User: The target is a resolvase from the Terrabacteria group: MKSINHKITALYCRLSRDDDYNGDSSSIQTQKQMLELFASQNHFQNTKLYIDDGYSGTTFERPGFQELISDIEKGLIHLIVTKDLSRLGRDYLKTGYYLENYFPNHKVRFIAINDSVDSSKEHQEFTPFRMVR

The starting design is an 81-residue minibinder: QSEREWIRRFFRRALRFARRESNVAFANLVQAQYDNIDFDSVGDIDDFDADEFLANFSDEQQEQLERLFRRFFRRYFRREQ

The predicted pose of the binder on its target:
Amino acid sequence: MKSINHKITALYCRLSRDDDYNGDSSSIQTQKQMLELFASQNHFQNTKLYIDDGYSGTTFERPGFQELISDIEKGLIHLIVTKDLSRLGRDYLKTGYYLENYFPNHKVRFIAINDSVDSSKEHQEFTPFRMVR
Amino acid sequence: QSEREWIRRFFRRALRFARRESNVAFANLVQAQYDNIDFDSVGDIDDFDADEFLANFSDEQQEQLERLFRRFFRRYFRREQ
């Protein structure tokens, strides 16, 4: 069992071809810089970058995300930071599942910077719906 | 406790939120798609096909849905300050 000081802060980036085409998305390099600065400013240590470049947000079968899930299952991750919720996914059902059940059940905190989302600040009206594993 | 029941409850909460945000026509469209989900065939969260669900919406409607779900998640996972 690793102490919390050795657990990874996952910095997750995703860019789809549609994001590039619309011109409204940040490049992977820009996302990396934003996440690293945020982690530094908040004293989040032991960061590791997970990248899905050219992958749709409508599926979670992406290599960077699958590596992240594998590391969560190994107990290596305590925090995930993304630019916004759309980096995690556009499948809002599964996104809700990860935020409400999967990450909390693995003691993983999630932050989406630009959406002002922080799973450690769960609203009290949410009844926890955790899947027994 | 089943993922099926969690999925059903999730959509109910999202639809109630959509109607509160005064987008009744959009909420009714989402409700119609929810009603077409065969929950007897859904064994877990991974059985849900988001591409199939989203294909029922125009690009503009998909953008509206994205904004709706961002507000939904902000309501329940608000950062301090």
């Amino acid at each position: 069992m690793k102490s919390i000081n050795h657990k990874i802060t996952a910095l997750y980036c995703r860019l789809s071809r549609d994001d590039d085409y619309n011109g409204d998305s940040s490049s992977i390099q820009t996302q990396k810089q934003m996440l690293e600065l945020f982690a530094s400013q908040n004293h989040f240590q032991n960061t590791k970058l997970y990248i899905d470049d050219g992958y749709s947000g409508t599926t979670f079968e992406r290599p960077g995300f699958q590596e992240l899930i594998s590391d969560i299952e190994k107990g290596l991750i305590h925090l995930i930071v993304t630019k916004d919720l759309s980096r995690l996914g556009r499948d809002y059902l599964k996104t809700g599942y990860y935020l409400e059940n999967y990450f909390p059940n693995h003691k993983v905190r999630f932050i989406a910077i630009n959406d002002s989302v922080d799973s450690s600040k769960e609203h009290q009206e949410f009844t926890p719906f955790r899947m027994v594993r | 406790q089943s993922e099926r029941e969690w999925i059903r409850r999730f959509f109910r909460r999202a639809l109630r939120f959509a109607r509160r945000e005064s987008n009744v026509a959009f909420a009714n469209l989402v409700q119609a798609q929810y009603d077409n989900i065969d929950f007897d065939s859904v064994g877990d969260i991974d059985d849900f096909d988001a591409d199939e669900f989203l294909a029922n919406f125009s690009d503009e409607q998909q953008e509206q849905l994205e904004r709706l779900f961002r507000r939904f998640f902000r309501r329940y996972f608000r950062r301090e300050q």

How does it sit?

Advisor: Binder helix 1 and the loop around Ile45 cover target Leu93 and Tyr97. Helix 4 lies against target Tyr92, Leu85 and Asp115, and the binder's tail hydrogen-bonds to the backbone of the target strand at Ser116 and Asp118. All structures and binding outcomes here are computed, not measured.

User: Binder Arg9 has no steady contact, while Arg70 salt-bridges target Asp84 and Asp115 and hydrogen-bonds to Ser86. Is p.Arg9Leu with p.Arg70Met neutral for binding?

Advisor: No, it is predicted to be detrimental, so the start remains the incumbent, the best design so far. No reliable pose emerges, leaving the cause unclear.

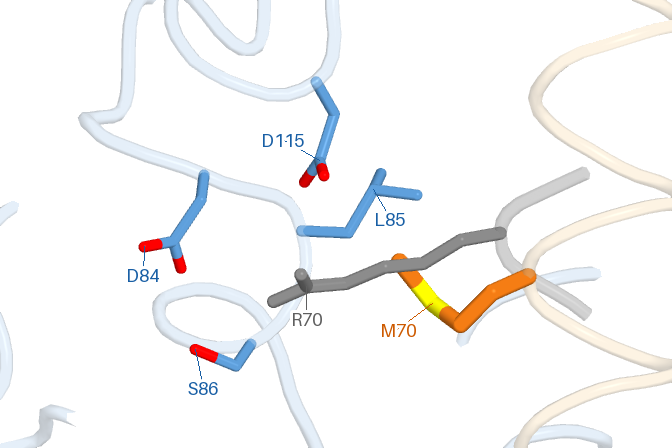
p.Arg70Met near target Asp84, Ser86 and Asp115, with the old side chain gray, the new orange and target residues blue. Here and below, any dashes link polar atoms that lie close in one sampled model; the description keeps to bonds found in a majority of the models.

User: Binder Trp6 lies on target Leu93, Gly96 and Tyr97 and hydrogen-bonds to Glu100; Ile7 and Phe11 touch Leu93. Do p.Trp6Phe, p.Ile7Leu and p.Phe11Leu cost binding?

Advisor: Probably, by the predictions, and the incumbent stays. The candidate cannot be placed confidently. Reshaping several neighbors together may spoil the fit around target Leu93.

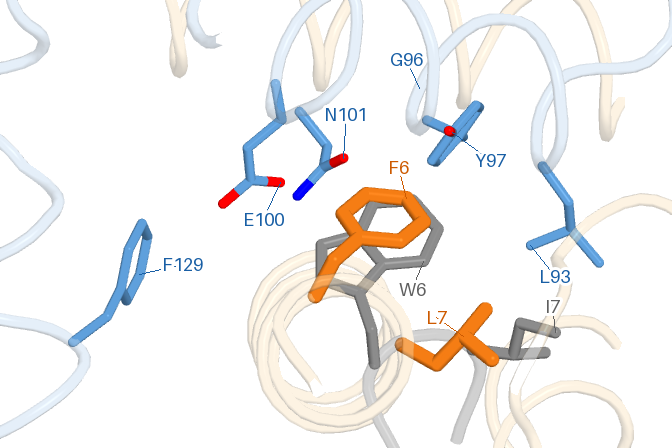
p.Trp6Phe and p.Ile7Leu beside target Leu93, Tyr97 and Glu100.

User: Binder Ala50 touches target Asp91, Arg74 salt-bridges Asp115 and bonds to its backbone, and Arg75 grazes His123 and Glu125. Should p.Ala50Ser, p.Arg74Tyr and p.Arg75Ile keep, gain or lose binding?

Advisor: They are likely to lose it, and are dropped. The pose is uncertain, though removing positive charge near acidic target residues may contribute.

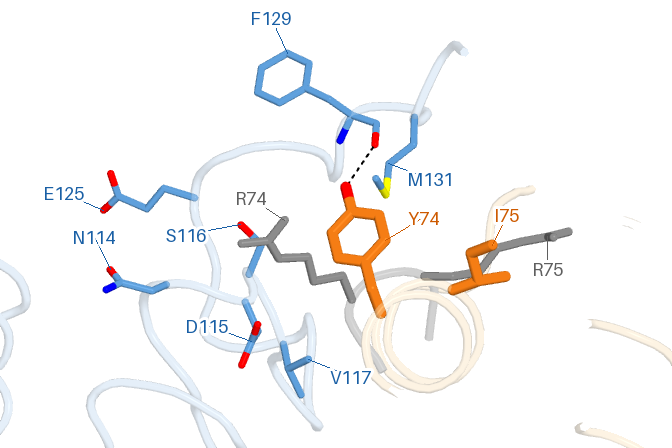
p.Arg74Tyr and p.Arg75Ile near target Asp115 and Glu125.

User: Binder Phe77 nestles among target Leu99, Val117, Ser119 and Glu122; Glu80 has no lasting partner. Is p.Phe77Leu with p.Glu80Arg neutral?

Advisor: No, predicted binding weakens, so neither is kept. There is no dependable pose, but leucine may underfill the ring's space.

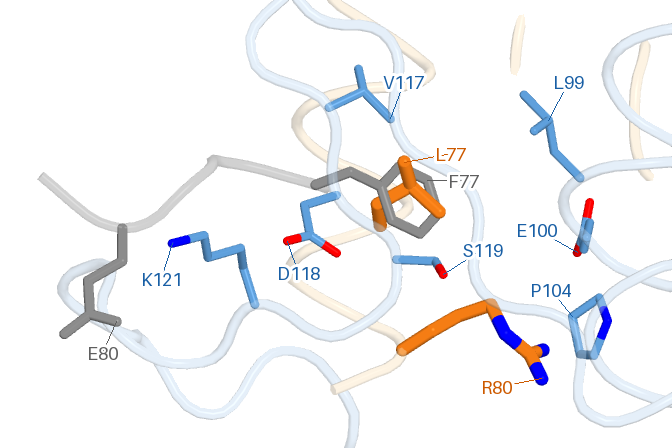
p.Phe77Leu and p.Glu80Arg near target Leu99, Val117 and Lys121.

User: Binder Phe10 rests on target Tyr92 and Leu93, Arg70 pairs with the aspartates, and Phe77 meets Leu99. Do p.Phe10Tyr, p.Arg70Asn and p.Phe77Leu cost anything?

Advisor: Yes, binding is expected to fall, and the incumbent stands. The placement is again unresolved. Leu77 recurs, making it a suspect, though it never appears alone.

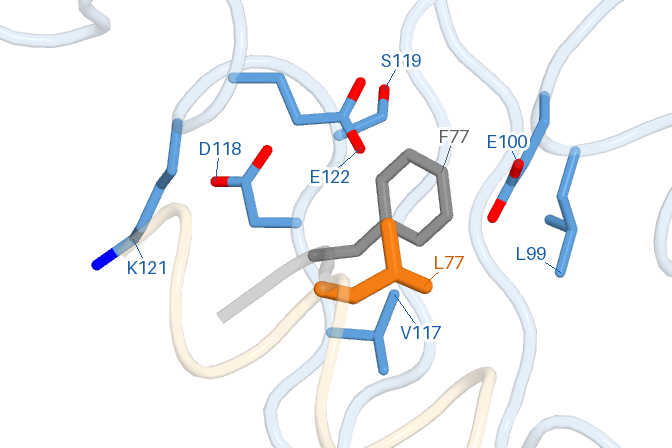
p.Phe77Leu among target Leu99, Val117 and Glu122.

User: Binder Ile7 touches target Leu93, Gln62 skims Arg90, and Arg75 skims His123 and Glu125. Which way should binding go with p.Ile7Val, p.Gln62Ile and p.Arg75Lys?

Advisor: Down, in the prediction, so they are discarded. No pose is trustworthy enough to explain it, although valine offers target Leu93 less surface.

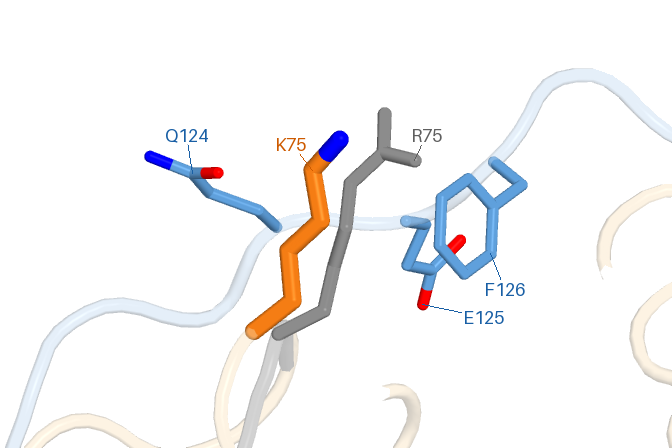
p.Arg75Lys near target Gln124, Glu125 and Phe126.

User: Binder Gln62 brushes target Arg90, and Phe73 sits against Leu85, Thr95, Gly96 and Leu99. Is p.Gln62Met with p.Phe73Asn neutral?

Advisor: No, a large loss is predicted, and the incumbent stays. No convincing pose forms. A small polar amide plausibly suits that hydrophobic hollow poorly.

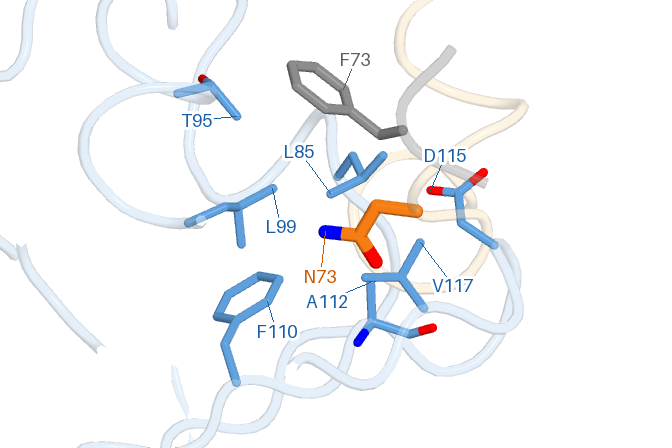
p.Phe73Asn near target Leu85, Thr95 and Leu99, with the variant laid onto the earlier design's pose.

User: Binder Trp6 covers target Leu93, Gly96 and Tyr97 and bonds to Glu100; Ala50 meets Asp91. Do p.Trp6Phe and p.Ala50Tyr cost binding?

Advisor: No, they gain predicted binding, and this becomes the incumbent. Phe6 keeps the packing without the hydrogen bond, while Tyr50 reaches target Leu93 as well as Asp91. Binder Glu3 and Glu66 gain hydrogen bonds to target Tyr97 and Tyr92, respectively. Fuller coverage of Leu93 may help, but neither change is isolated. Phe6's presence here suggests the earlier probable loss owed more to Leu7 or Leu11.

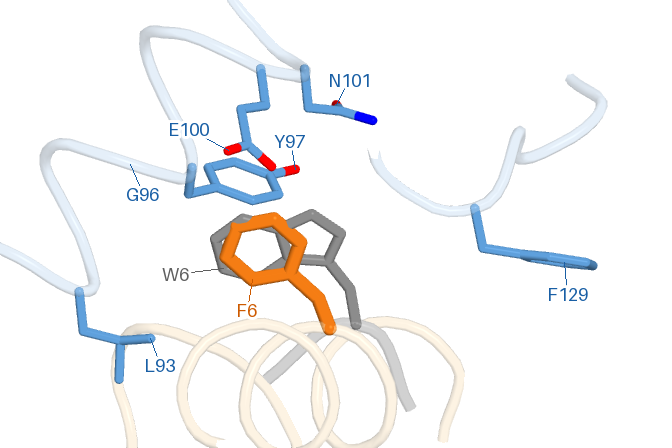
p.Trp6Phe against target Leu93, Gly96, Tyr97 and Glu100.

User: Binder Phe6 now spans target Leu93 to Glu100, and Arg75 has no stable contact. Should p.Phe6Val with p.Arg75Pro keep, gain or lose binding?

Advisor: It is likely to lose heavily, and is dropped. The pose is undetermined. Valine may cover too little, and proline may disrupt binder helix 4.

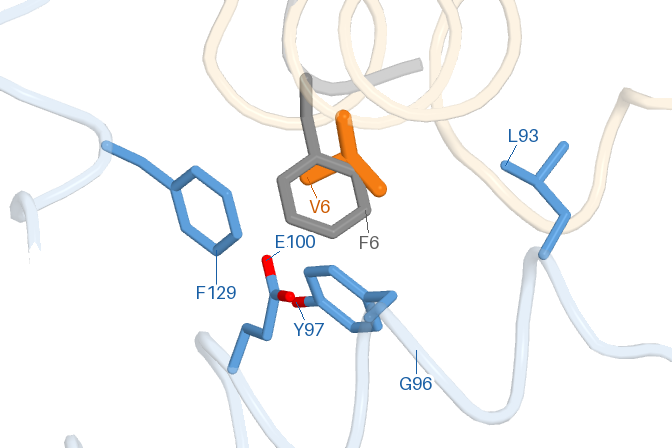
p.Phe6Val near target Leu93, Tyr97 and Glu100.

User: Binder Arg70 bridges target Asp84 and Asp115 and touches Tyr92. Arg79 lies on target Phe38, Ser116 and Asp118, while Glu80 remains unpartnered. Are p.Arg70Ile, p.Arg79Ala and p.Glu80Asp neutral?

Advisor: No, they are predicted to be strongly beneficial, giving a new incumbent. Ile70 packs against target Leu85 and Tyr92, Ala79 keeps the backbone bond to Ser116, and Asp80 salt-bridges Lys121. Snug nonpolar packing may outweigh the lost salt bridges, which are costly to strip of water. Credit is shared, however, and the Met70 candidate warns that hydrophobicity alone is no guarantee.

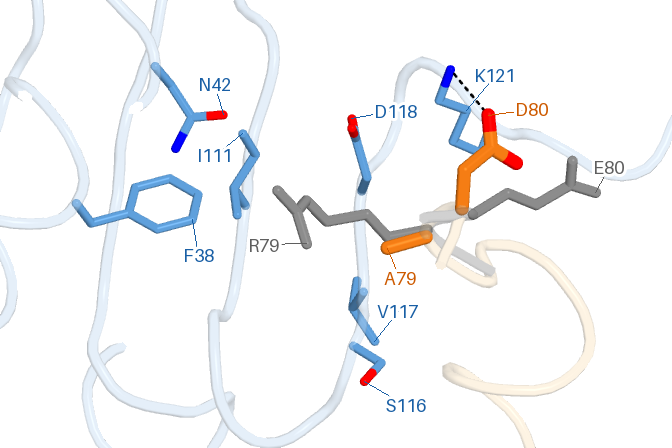
p.Arg79Ala and p.Glu80Asp near target Ser116, Asp118 and Lys121.

User: Here binder Glu5, Phe6 and Arg9 all touch target Phe129. Phe6 also covers target Gly96, Tyr97 and Glu100, and Arg9 bonds to Thr127's backbone. Do p.Glu5Asp, p.Phe6His and p.Arg9Phe cost binding?

Advisor: Yes, a loss is predicted, so the incumbent holds. Asp5 loses contact, His6 stays on its patch and bonds to target Tyr97's backbone, and Phe9 touches Pro128. All leave target Phe129, which may explain the decline.

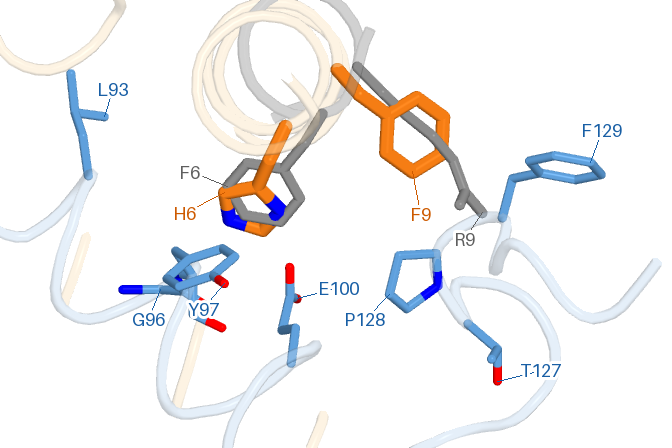
p.Phe6His and p.Arg9Phe near target Tyr97, Pro128 and Phe129.

User: With binder Phe6 on that same patch and Arg9 at target Thr127 and Phe129, which way should p.Phe6Ser with p.Arg9Phe move binding?

Advisor: Sharply down in the prediction, so it is rejected. Ser6 touches target Tyr97 and bonds to Asn101, while Phe9 finds no steady partner. Binder Phe10 picks up target Gly96 and Glu100, but the salt bridge from binder Asp46 to target Lys94 goes. Losing the ring seemingly rearranges this face.

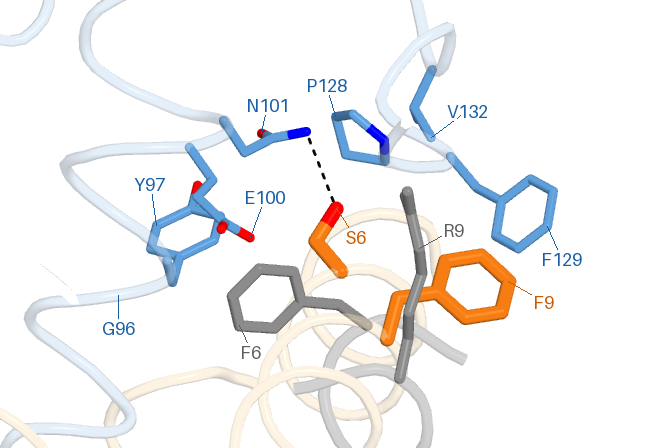
p.Phe6Ser and p.Arg9Phe near target Tyr97, Asn101 and Phe129.

User: Binder Glu66 salt-bridges target Arg90 and hydrogen-bonds to Tyr92, which binder Phe69 also touches. Is p.Glu66Leu with p.Phe69His neutral?

Advisor: No, predicted binding drops steeply, and neither is kept. Both still touch target Tyr92, but leucine cannot make the polar bonds, and histidine may be a poorer packing partner.

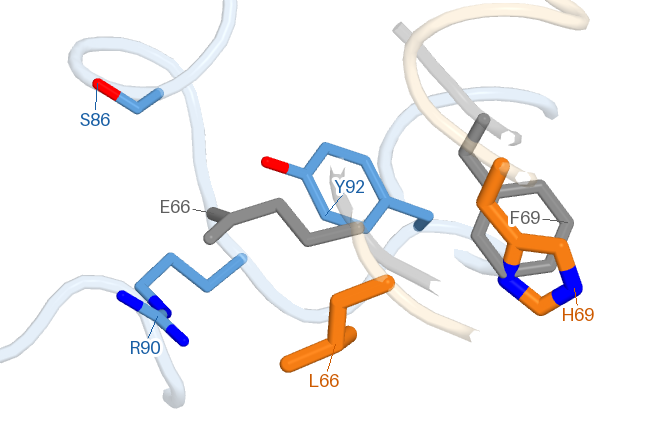
p.Glu66Leu and p.Phe69His near target Arg90 and Tyr92.

User: Binder Phe48 rests on target Leu93; Arg74 lies along Asp115 and bonds to its backbone. Do p.Phe48Tyr and p.Arg74Ser cost anything?

Advisor: Yes, modelled binding falls, and the incumbent remains. Tyr48 keeps its contact, and Ser74 keeps the bond but not the packing. Binder Tyr50 leaves target Leu93 and binder Ile70 leaves target Leu85, suggesting a looser fit.

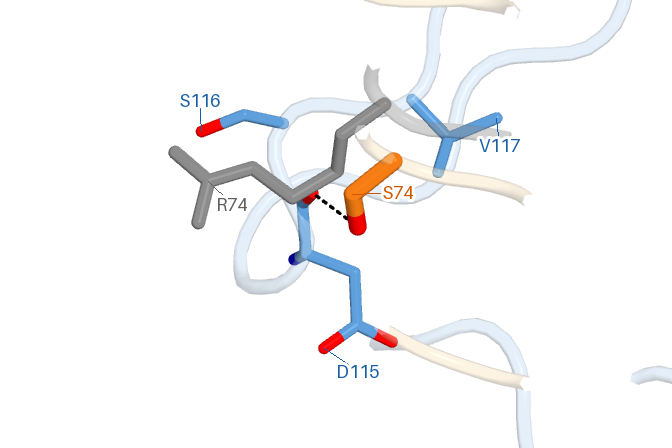
p.Arg74Ser beside target Asp115, Ser116 and Val117.

User: Binder Phe6 covers target Gly96 and Tyr97, Arg9 meets Thr127 and Phe129, and Phe77 lies by Leu99 and Asp118. Should p.Phe6Asn, p.Arg9Trp and p.Phe77Lys keep, gain or lose binding?

Advisor: A large loss is likely, so they are dropped. No credible pose appears. Turning both packed rings polar probably undermines separate anchors.

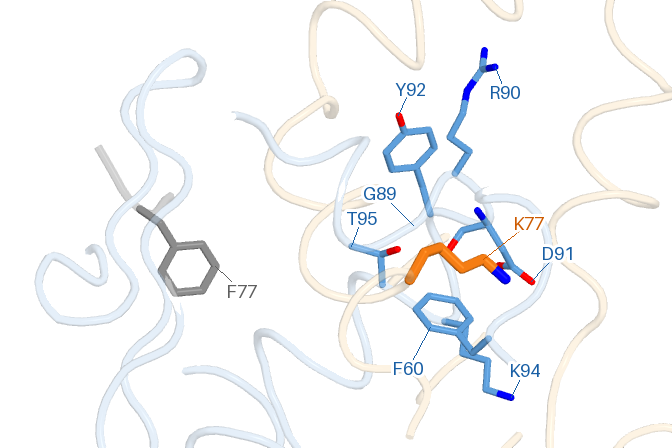
p.Phe77Lys near target Arg90, Asp91 and Tyr92, with the variant laid onto the earlier design's pose.

User: Binder Phe72 grazes target Glu100, and Arg75 now salt-bridges Glu125. Is p.Phe72Ile with p.Arg75His neutral?

Advisor: No, it is predicted to be beneficial, and becomes the incumbent. Ile72 has no steady contact and His75 only brushes target His123, so local contacts don't explain it. Binder Phe6 regains target Leu93, hinting at better seating.

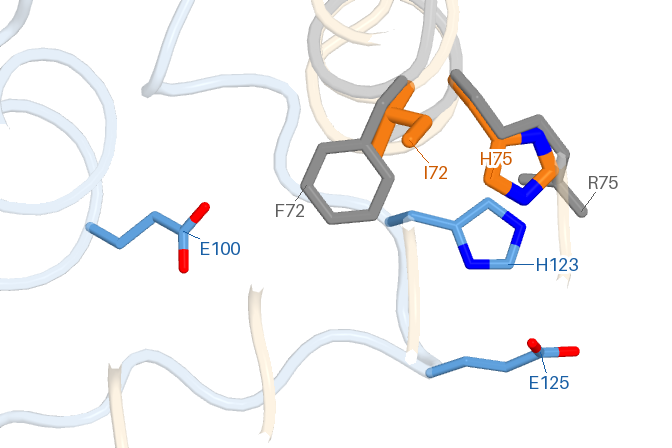
p.Phe72Ile and p.Arg75His near target Glu100, His123 and Glu125.

User: Neither binder Asp47 nor Ile72 steadily touches the target. Do p.Asp47Pro and p.Ile72Phe cost binding?

Advisor: Yes, a great deal in the prediction, so the incumbent stays. Pro47 has no lasting contact and Phe72 grazes target Glu100. Binder Glu3, Phe6 and Phe10 lose contacts with target Tyr97, Leu93 and Tyr92, respectively. A stiffened loop or the restored ring may displace helix 1.

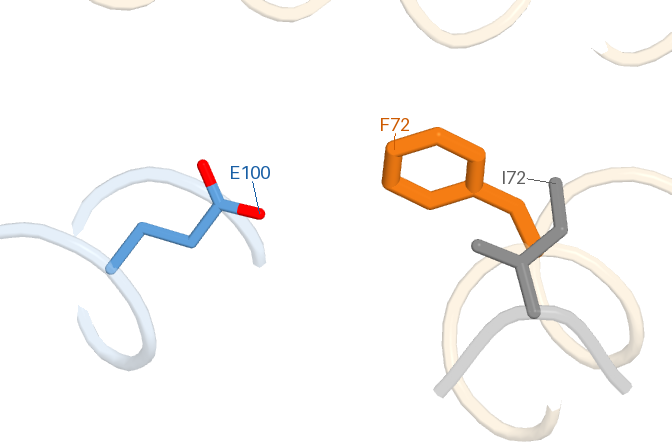
p.Ile72Phe near target Glu100.

User: Which design is best overall?

Advisor: The incumbent, with a confidently modelled interface and far better predicted binding than the start. It carries p.Trp6Phe, p.Ala50Tyr, p.Arg70Ile, p.Phe72Ile, p.Arg75His, p.Arg79Ala and p.Glu80Asp: QSEREFIRRFFRRALRFARRESNVAFANLVQAQYDNIDFDSVGDIDDFDYDEFLANFSDEQQEQLERLFIRIFRHYFRADQ

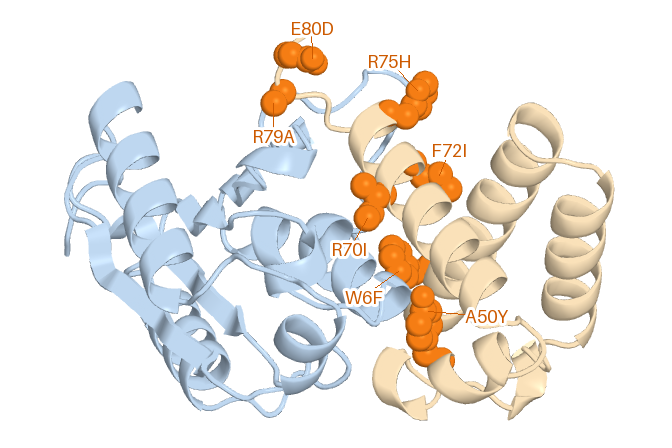
The final complex, with the target pale blue, the binder pale orange and side chains differing from the start as orange spheres.

User: What does this target want from a binder?

Advisor: The predictions favor hydrophobic coverage of the target helix from Tyr92 to Glu100. Binder Phe6, Ile7, Phe10, Phe11, Ile45, Phe48 and Tyr50 surround target Leu93. Binder Phe69, Ile70 and Phe73 cover target Tyr92, with Phe73 and Phe77 reaching Leu99.

At the edges, they favor binder Glu66 against target Arg90 and Tyr92, binder Asp46 against target Lys94, and binder Arg74 along target Asp115. The tail bonds to the target strand through its backbone, so alanine suffices at binder position 79.

They disfavor small or polar replacements for the rings at binder positions 6, 69, 73 and 77, replacing Arg9, and proline at 47 or 75. Since changes always come in groups, each single-position preference remains an inference.